The binder covers a patch of a DUF3859 domain-containing protein from Roseobacteraceae, made of a stretch near the N-terminus, a central loop, and a pair of strands with the turn between them. It is a 76-residue minibinder, and it meets this surface with its own strands and loops.

Target sequence: MRLCCFILMSALVATHAQAQQSPVEMLDFGVICDVETNGQIDAPETASGVLNLIDQNREIDVTTTEVPAHLGLSFGLRTRMQPDTSMRGLRMVVTHPPMGPNNITRQSWAAPMAAGQTGVNLYTFDNKHELVKGIWRFQLMFSDAVLLEKVFEVLPKGTVPAVQHTCLGQSLTS

Starting binder: MKFTKEDIKQRDFPDGYPLLFEFKGEKFLFYAAKNEKGEKVFKLYNVTKPPEPPKIFTEKEYREFIEEFFPELLNQ

This is the structural model for those sequences.
Amino acid sequence: MRLCCFILMSALVATHAQAQQSPVEMLDFGVICDVETNGQIDAPETASGVLNLIDQNREIDVTTTEVPAHLGLSFGLRTRMQPDTSMRGLRMVVTHPPMGPNNITRQSWAAPMAAGQTGVNLYTFDNKHELVKGIWRFQLMFSDAVLLEKVFEVLPKGTVPAVQHTCLGQSLTS
Amino acid sequence: MKFTKEDIKQRDFPDGYPLLFEFKGEKFLFYAAKNEKGEKVFKLYNVTKPPEPPKIFTEKEYREFIEEFFPELLNQ
């Protein structure tokens, strides 16, 4: 008597095609240890009045919403316009606790992305008065419509081990 | 989907910009896109109600919408 193992190996791979809800997607977020800048443009709605230009393909060094208040550190979002979508007039808007002698709480800059393009939008702590601890909210907006949002908490210097290790060469102790 | 002129507020344009309007306290973003065949379509996204998928309009349907609710955009 022959044991006939007729195994029908029918692998039905059901792929899920998720309908994309927003015209813009968030790829990731977090800290970049240091960024190379190449030029500036006027950005009158920022504390410094300028926007430093960076490589829009720069990757995040530490994926986190916890940001230590350290000079030279950058943090923010990587985003992408949907491949078949074109949209002008996008702005990044950052709200934070009162900063500087004028107690500003809001800054913004133009954040254009072509169809399928990646955008990187960062805040860099350039001066000591910018080291404002608390809740920082990044919003990609068109007019008053919020398309994407990410909330960060800026914490005391030295209190975020992953960033201390990756960006500052310090042991993860704690 | 039923809109009235009296309830529609706030508009943005011109070329390459989405149309942003408010209807009964909800914000809608109308923008150009392409379908999987590469044909031009328009997507109506309710910014106020994620994760609802956008509604897809043909060029004809979009033009009819603009003619009814935003005729001023046709005279640019």
């Amino acid at each position: 008597m022959r044991l006939c193992c007729f195994i029908l190996m029918s692998a039905l791979v059901a792929t899920h095609a998720q309908a994309q809800q927003s015209p813009v997607e968030m790829l990731d977020f977090g800290v970049i240890c240091d960024v190379e800048t190449n030029g500036q443009i006027d950005a009158p709605e920022t504390a410094s009045g300028v926007l430093n230009l960076i490589d829009q393909n720069r990757e995040i060094d530490v994926t986190t919403t916890e940001v230590p208040a350290h000079l030279g550190l950058s943090f923010g979002l990587r985003t992408r316009m949907q491949p078949d979508t074109s949209m002008r007039g996008l702005r990044m808007v950052v709200t934070h606790p009162p900063m500087g002698p004028n107690n500003i709480t809001r800054q913004s800059w133009a954040a254009p992305m072509a169809a399928g393009q990646t955008g990187v939008n960062l805040y860099t702590f350039d001066n000591k008065h910018e080291l404002v601890k608390g809740i920082w909210r990044f919003q990609l907006m068109f007019s008053d419509a919020v398309l994407l949002e990410k909330v960060f908490e800026v914490l005391p210097k030295g209190t975020v081990p992953a960033v201390q290790h990756t960006c500052l060469g310090q042991s993860l102790t704690s | 989907m039923k809109f009235t002129k009296e309830d529609i507020k706030q508009r943005d344009f011109p070329d390459g910009y989405p149309l942003l309007f408010e209807f009964k306290g909800e914000k809608f973003l109308f923008y150009a896109a392409k379908n999987e065949k590469g044909e031009k379509v328009f997507k109506l996204y309710n910014v106020t109600k994620p994760p609802e998928p956008p509604k897809i309009f043909t060029e004809k349907e979009y033009r009819e919408f603009i003619e009814e609710f935003f005729p001023e955009l046709l005279n640019q």

All structures and mutation effects here are computed, and none is measured. Each candidate is made from the current lead, which at first is the starting binder.

Next to the current lead, the Tyr31Glu variant is predicted to bind the target far worse. The tyrosine, on the binder's third strand, lies against the target's Pro23, Thr85 and Met87, and with glutamate there is no reliable pose. A charged carboxylate is probably a poor substitute for a ring on this largely nonpolar surface.

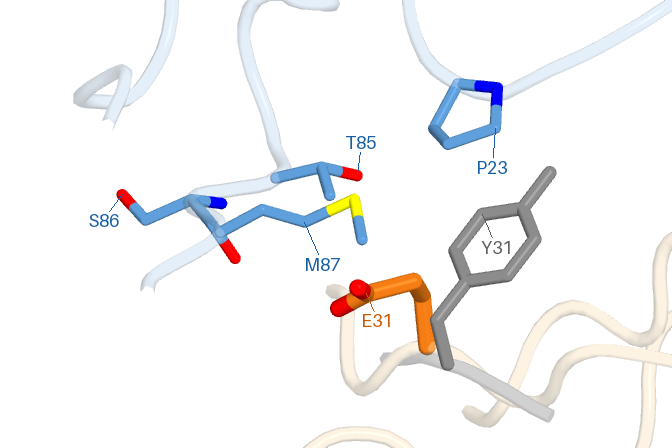
Tyr31Glu near the target's Pro23, Thr85 and Met87, with the old side chain gray, the new one orange and target residues blue. Only one of the repeated predictions is pictured each time, with dashes for its possible hydrogen bonds; some don't hold up in repeat predictions, and the text doesn't count them.

For the Lys27Trp and Leu29Ile variant, the predicted affinity declines sharply. On the third strand, Lys27 forms a salt bridge and a hydrogen bond with the target's Asp144, while Leu29 touches its Met87, Phe142 and Leu147. The variant cannot be placed with confidence, so either the bulky indole or the branching of isoleucine could be responsible.

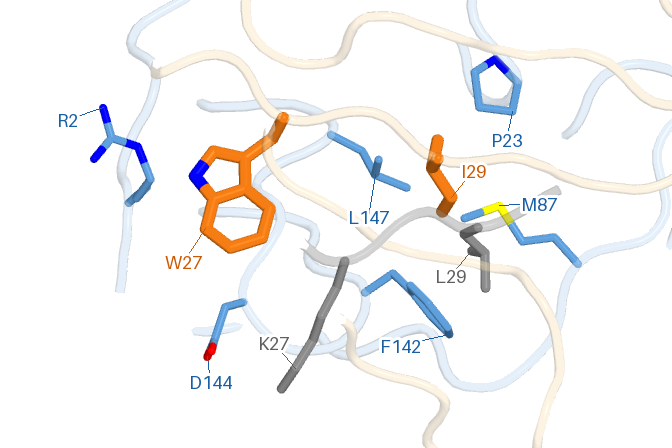
Lys27Trp and Leu29Ile, with the target's Met87, Phe142, Asp144 and Leu147.

If the binder is given Ala33Tyr, it is expected to bind much more weakly. This third-strand alanine only grazes the target's Asp84 and Thr85, and the tyrosine version finds no dependable pose. I suspect there is too little room for a ring beside that loop.

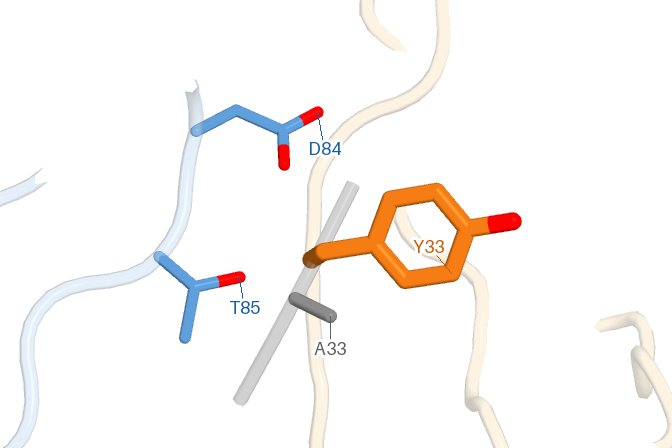
Ala33Tyr beside the target's Asp84 and Thr85.

Compared with the current lead, Lys27Leu is predicted to bind about equally well, and it is not kept. Leucine gives up the polar bonds to the target's Asp144 and rests on its Ala145. Elsewhere, binder Tyr17 loses its contacts, while binder Asp12 and Pro14 gain packing on the target's Ser143 and Phe142, respectively. The salt bridge seems dispensable, at least when other packing replaces it.

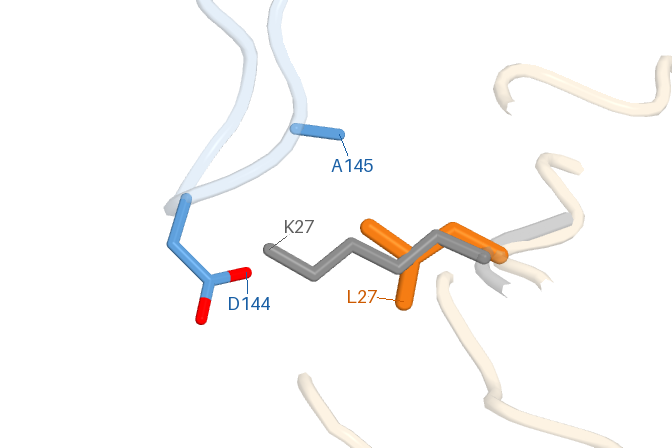
Lys27Leu beside the target's Asp144 and Ala145.

With Ala33His, the computed affinity falls steeply. Histidine merely brushes the target's Pro83, where alanine sat near its Asp84 and Thr85. Despite some new contacts along the third strand, binder Asp15 and Tyr17 both let go of the target's Arg88. As with tyrosine, a ring here appears to disturb how the binder sits.

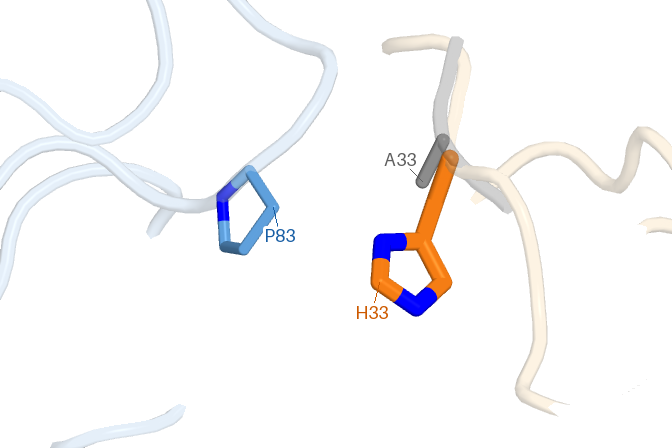
Ala33His near the target's Pro83, with the old binder laid onto the new pose.

Given Tyr45Val, the binder is predicted to bind worse. The tyrosine, on the fourth strand, covers the target's Ser22 and Pro23, whereas valine hardly reaches its Gln21. Binder Asp15 also loses its hydrogen bond to the target's Arg88. Valine is presumably too short to stand in for the ring.

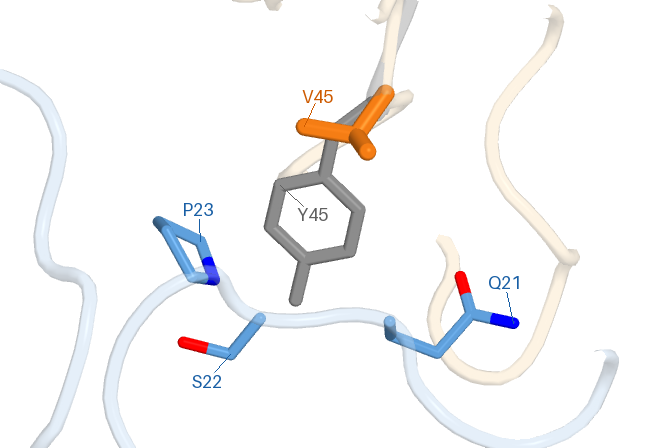
Tyr45Val with the target's Gln21, Ser22 and Pro23.

Next to the current lead, the Tyr17Glu and Pro51Glu variant is predicted to bind better. On the second strand, Tyr17 lay against the target's Arg88, Gly89 and Phe142, yet Glu17 makes no persistent contact. Glu51, in a loop, skims the target's Gln18, Ala19 and Gln21, where proline skimmed only Gln21. Binder Pro14 now meets the target's Phe142, but the contacts hardly explain the gain. Both mutations are carried forward.

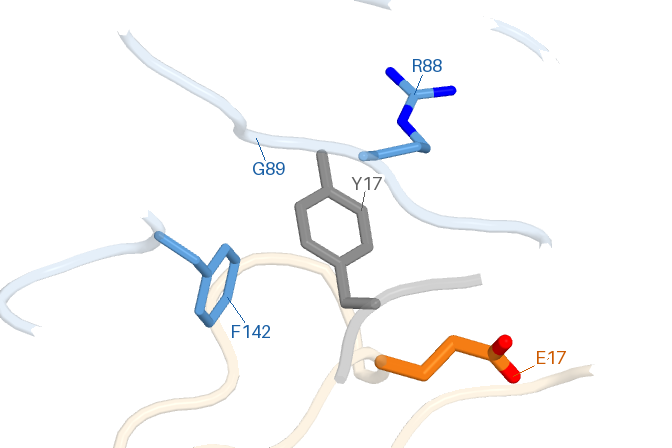
Tyr17Glu with the target's Arg88, Gly89 and Phe142.

For the Ala33Phe and Tyr45Phe variant, the modelled affinity drops a long way. Phe45 keeps the tyrosine's contacts with the target's Gln21, Ser22 and Pro23. Phe33 presses on the target's Thr85, and binder Tyr31 comes away from its Met87. The earlier rings at position 33 make that mutation the likelier cause, though the missing hydroxyl at 45 may contribute.

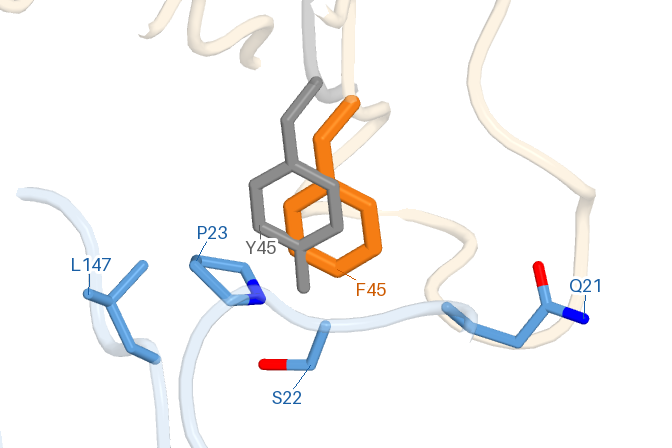
Tyr45Phe with the target's Gln21, Ser22, Pro23 and Leu147.

With Tyr45Leu, the binder is expected to bind worse. Leucine holds the target's Gln21 but leaves its Ser22 and Pro23. Binder Glu17 gains contacts with the target's Met87 and Arg88, while binder Tyr31, Pro18 and Lys34 lose their respective links to the target's Met87, Phe142 and Asp84. Together with valine, this suggests that an aliphatic side chain cannot replace the broad, flat ring.

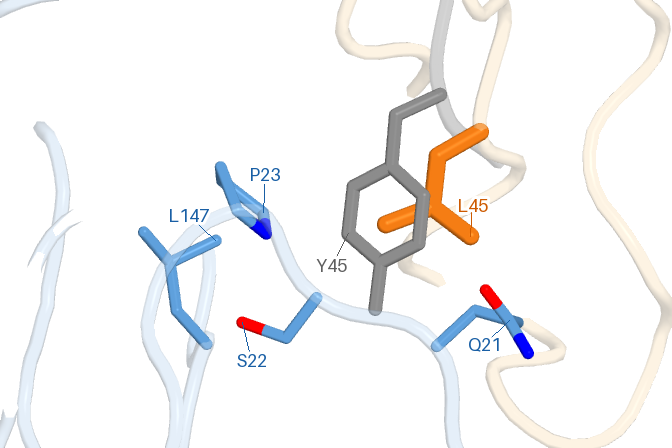
Tyr45Leu with the target's Gln21, Ser22, Pro23 and Leu147.

Against the current lead, Tyr31Pro with Ala33Ser is predicted to bind worse. Proline retains the target's Thr85 and Met87 but not its Pro23, while serine touches its Asp84 and hydrogen-bonds to Thr85. Binder Asp12 and Val47 lose their respective links to the target's Ser143 and Ala145. Proline lacks an amide hydrogen and usually suits strands poorly, but its effect cannot be separated from the serine's.

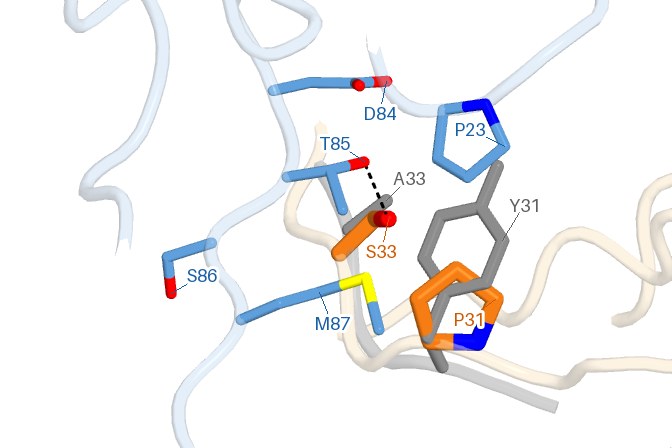
Tyr31Pro and Ala33Ser with the target's Pro23 and its loop from Asp84 to Met87.

For Ala32Leu with Lys34His, the predicted affinity holds steady, and the current lead stays. Both third-strand positions bind through their backbone: the hydrogen bond from 32 shifts from the target's Ser86 to its Thr85, and 34 remains paired with its Asp84. Binder Arg11 also gains a salt bridge to the target's Asp144. Main-chain bonding may be why these side chains can change.

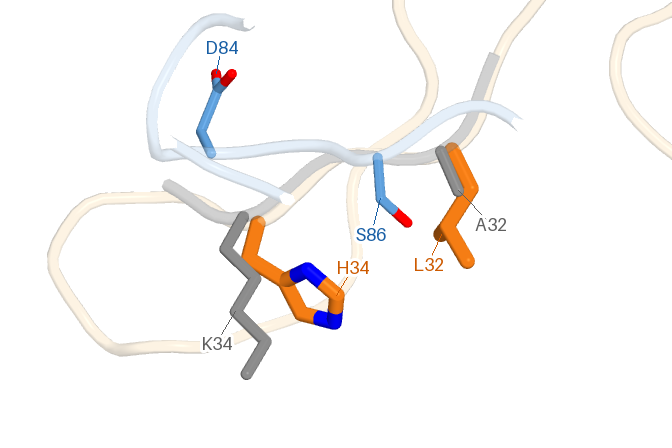
Ala32Leu and Lys34His beside the target's Asp84 and Ser86.

If the binder is given Phe13Tyr, it is expected to bind no differently. Neither ring at this first-strand position makes lasting contact with the target, so the hydroxyl apparently has nothing to offer the interface. Phenylalanine stays.

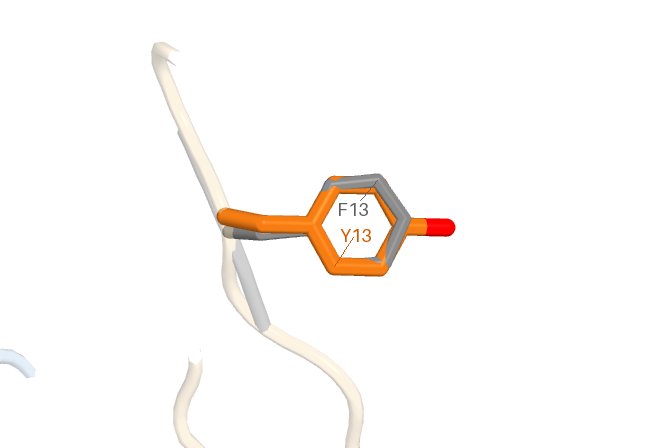
Phe13Tyr, with no target residue close enough to be drawn.

Relative to the current lead, Asp12His with Leu20Arg is predicted to bind far worse. On the first strand, histidine touches the target's Phe142 and Ser143 but lacks aspartate's hydrogen bond to the serine. On the second, arginine keeps leucine's contact with Phe142 and trades the target's Ala145 for a salt bridge to its Asp144. Crowding at 12 or a charge in the nonpolar contact at 20 could each outweigh that bridge.

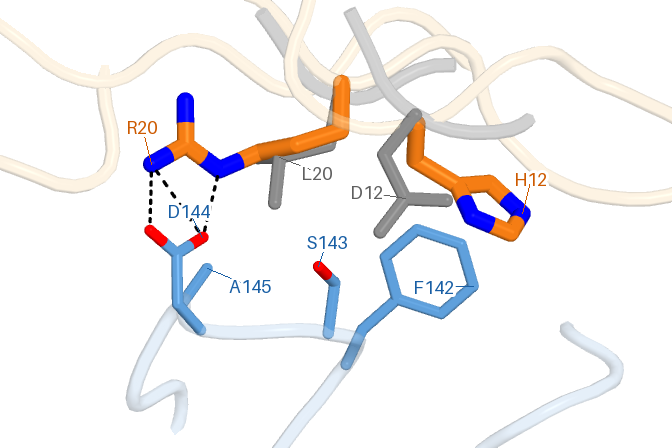
Asp12His and Leu20Arg with the target's Phe142, Ser143, Asp144 and Ala145.

For the Pro14Glu and Pro18Met variant, the computed affinity improves, and it becomes the current lead. Glu14 still touches the target's Phe142, and Met18 its Met87 and Phe142, as the prolines did. Salt bridges appear from binder Arg11 to the target's Asp144 and from binder Glu17 to its Arg88, although binder Leu29 slips off Met87. Removing two prolines may let the first two strands settle better, but neither mutation can be credited alone.

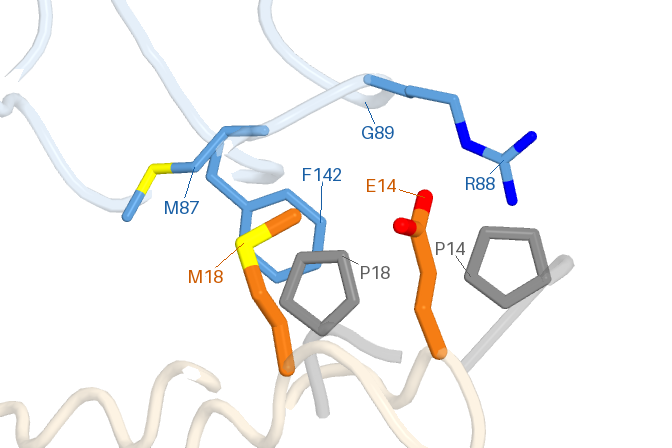
Pro14Glu and Pro18Met with the target's Met87, Arg88, Gly89 and Phe142.

Given Tyr31Phe and Pro50Arg, the binder is predicted to bind worse. Phe31 keeps the tyrosine's partners and adds the target's Met81. Arg50, in a loop, preserves the backbone bond to the target's Gln21 and reaches its Gln20, Val146 and Leu147. Meanwhile, binder Asp12 leaves the target's Ser143 and binder Met18 leaves its Met87. Local gains may come at the expense of fit elsewhere, though the contacts give no clear explanation.

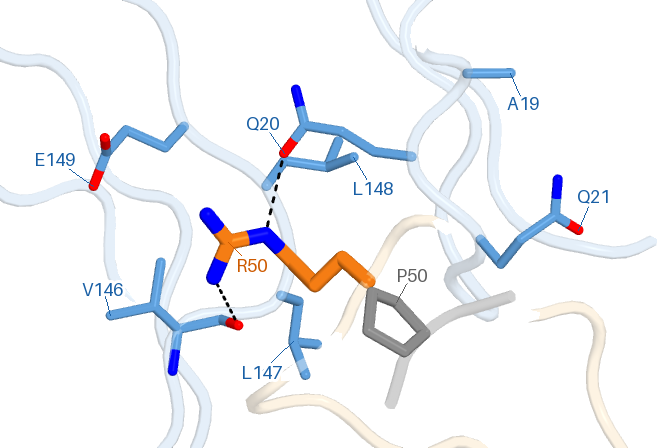
Pro50Arg among the target's Gln20, Gln21, Val146 and Leu147.

Next to the current lead, Glu17Asp with Pro50Gly is predicted to bind far worse. The binder takes a different pose, in which Asp17 lacks the salt bridge to the target's Arg88 and Gly50 has exchanged the backbone bond to its Gln21 for a glancing touch on Phe142. A shorter acid and a more flexible loop are both plausible causes.

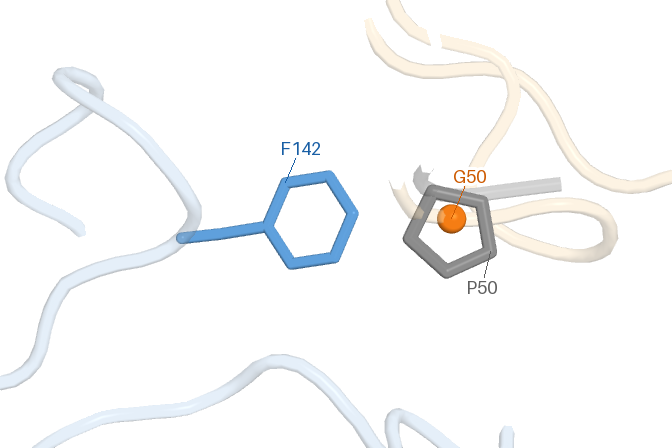
Pro50Gly near the target's Phe142, with the old binder laid onto the new pose.

For Asp12Gly, the predicted affinity rises, and the mutation is kept. Aspartate lay against the target's Phe142 and Ser143 and hydrogen-bonded to the serine, whereas glycine scarcely meets either. Binder Arg11 now makes a backbone hydrogen bond to Ser143, and binder Pro54 rests on the target's Gln21. Removing the side chain may let the first strand approach more favorably, which would also fit the poor result with the histidine-containing pair.

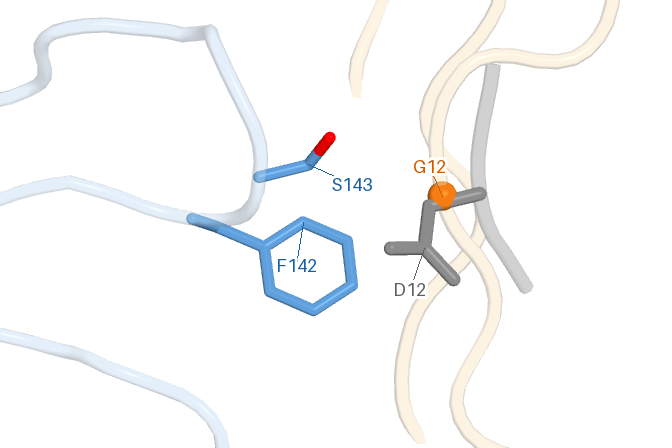
Asp12Gly beside the target's Phe142 and Ser143.

If the binder is given Leu20Met and Lys43Phe, it is expected to bind far more weakly. Leu20 sits on the target's Phe142 and Ala145, and Lys43, on the fourth strand, forms a salt bridge with its Asp84. No trustworthy pose emerges. Phenylalanine cannot make that bridge and methionine may fit less snugly, but the two effects remain entangled.

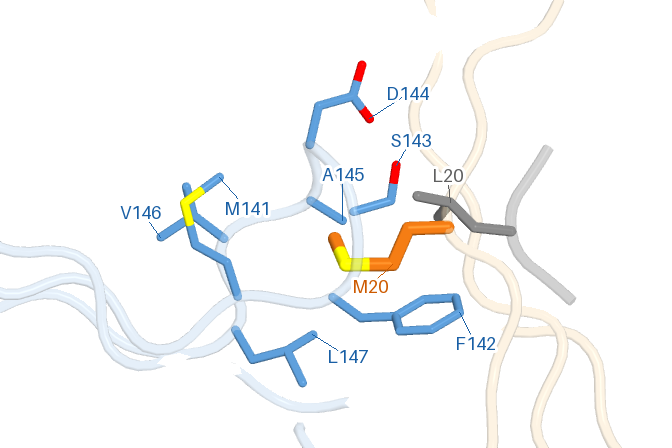
Leu20Met near the target's Phe142 and Ala145, with the variant laid onto the earlier design's pose.

The best design carries Asp12Gly, Pro14Glu, Tyr17Glu, Pro18Met and Pro51Glu. It is predicted to bind far better than the starting binder, with a confidently modelled interface.

Final binder: MKFTKEDIKQRGFEDGEMLLFEFKGEKFLFYAAKNEKGEKVFKLYNVTKPEEPPKIFTEKEYREFIEEFFPELLNQ

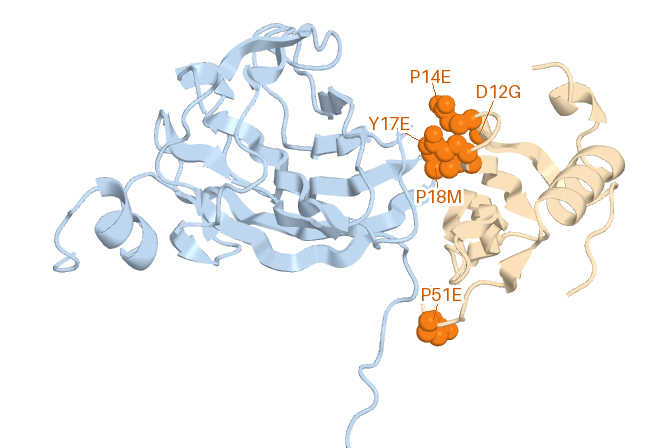
The whole final complex, with the target pale blue, the binder pale orange and the side chains that differ from the start as orange spheres.

The predictions favor a binder that covers the target's Phe142 with nonpolar side chains, here Met18, Leu20 and Leu29, with Met18 also reaching the target's Met87 and Leu20 its Ala145. They favor tyrosine at binder position 31, over the target's Pro23, Thr85 and Met87, and at 45, over its Gln21 to Pro23. Small residues suit binder positions 12 and 33, while 32, 34 and 50 supply backbone hydrogen bonds.

Around that core, binder Arg11 and Lys27 pair with the target's Asp144 and binder Lys43 with its Asp84, although leucine is tolerated at 27. Binder Glu17 lies against the target's Arg88. Glutamate at 14, 17 and 51 and methionine at 18 are favored only on the evidence of paired mutations.

The clearest things to avoid, by these predictions, are a ring at 33, glutamate at 31, and valine or leucine at 45. Replacing Leu20 or Pro50 also looks risky, though each was only ever changed alongside another residue.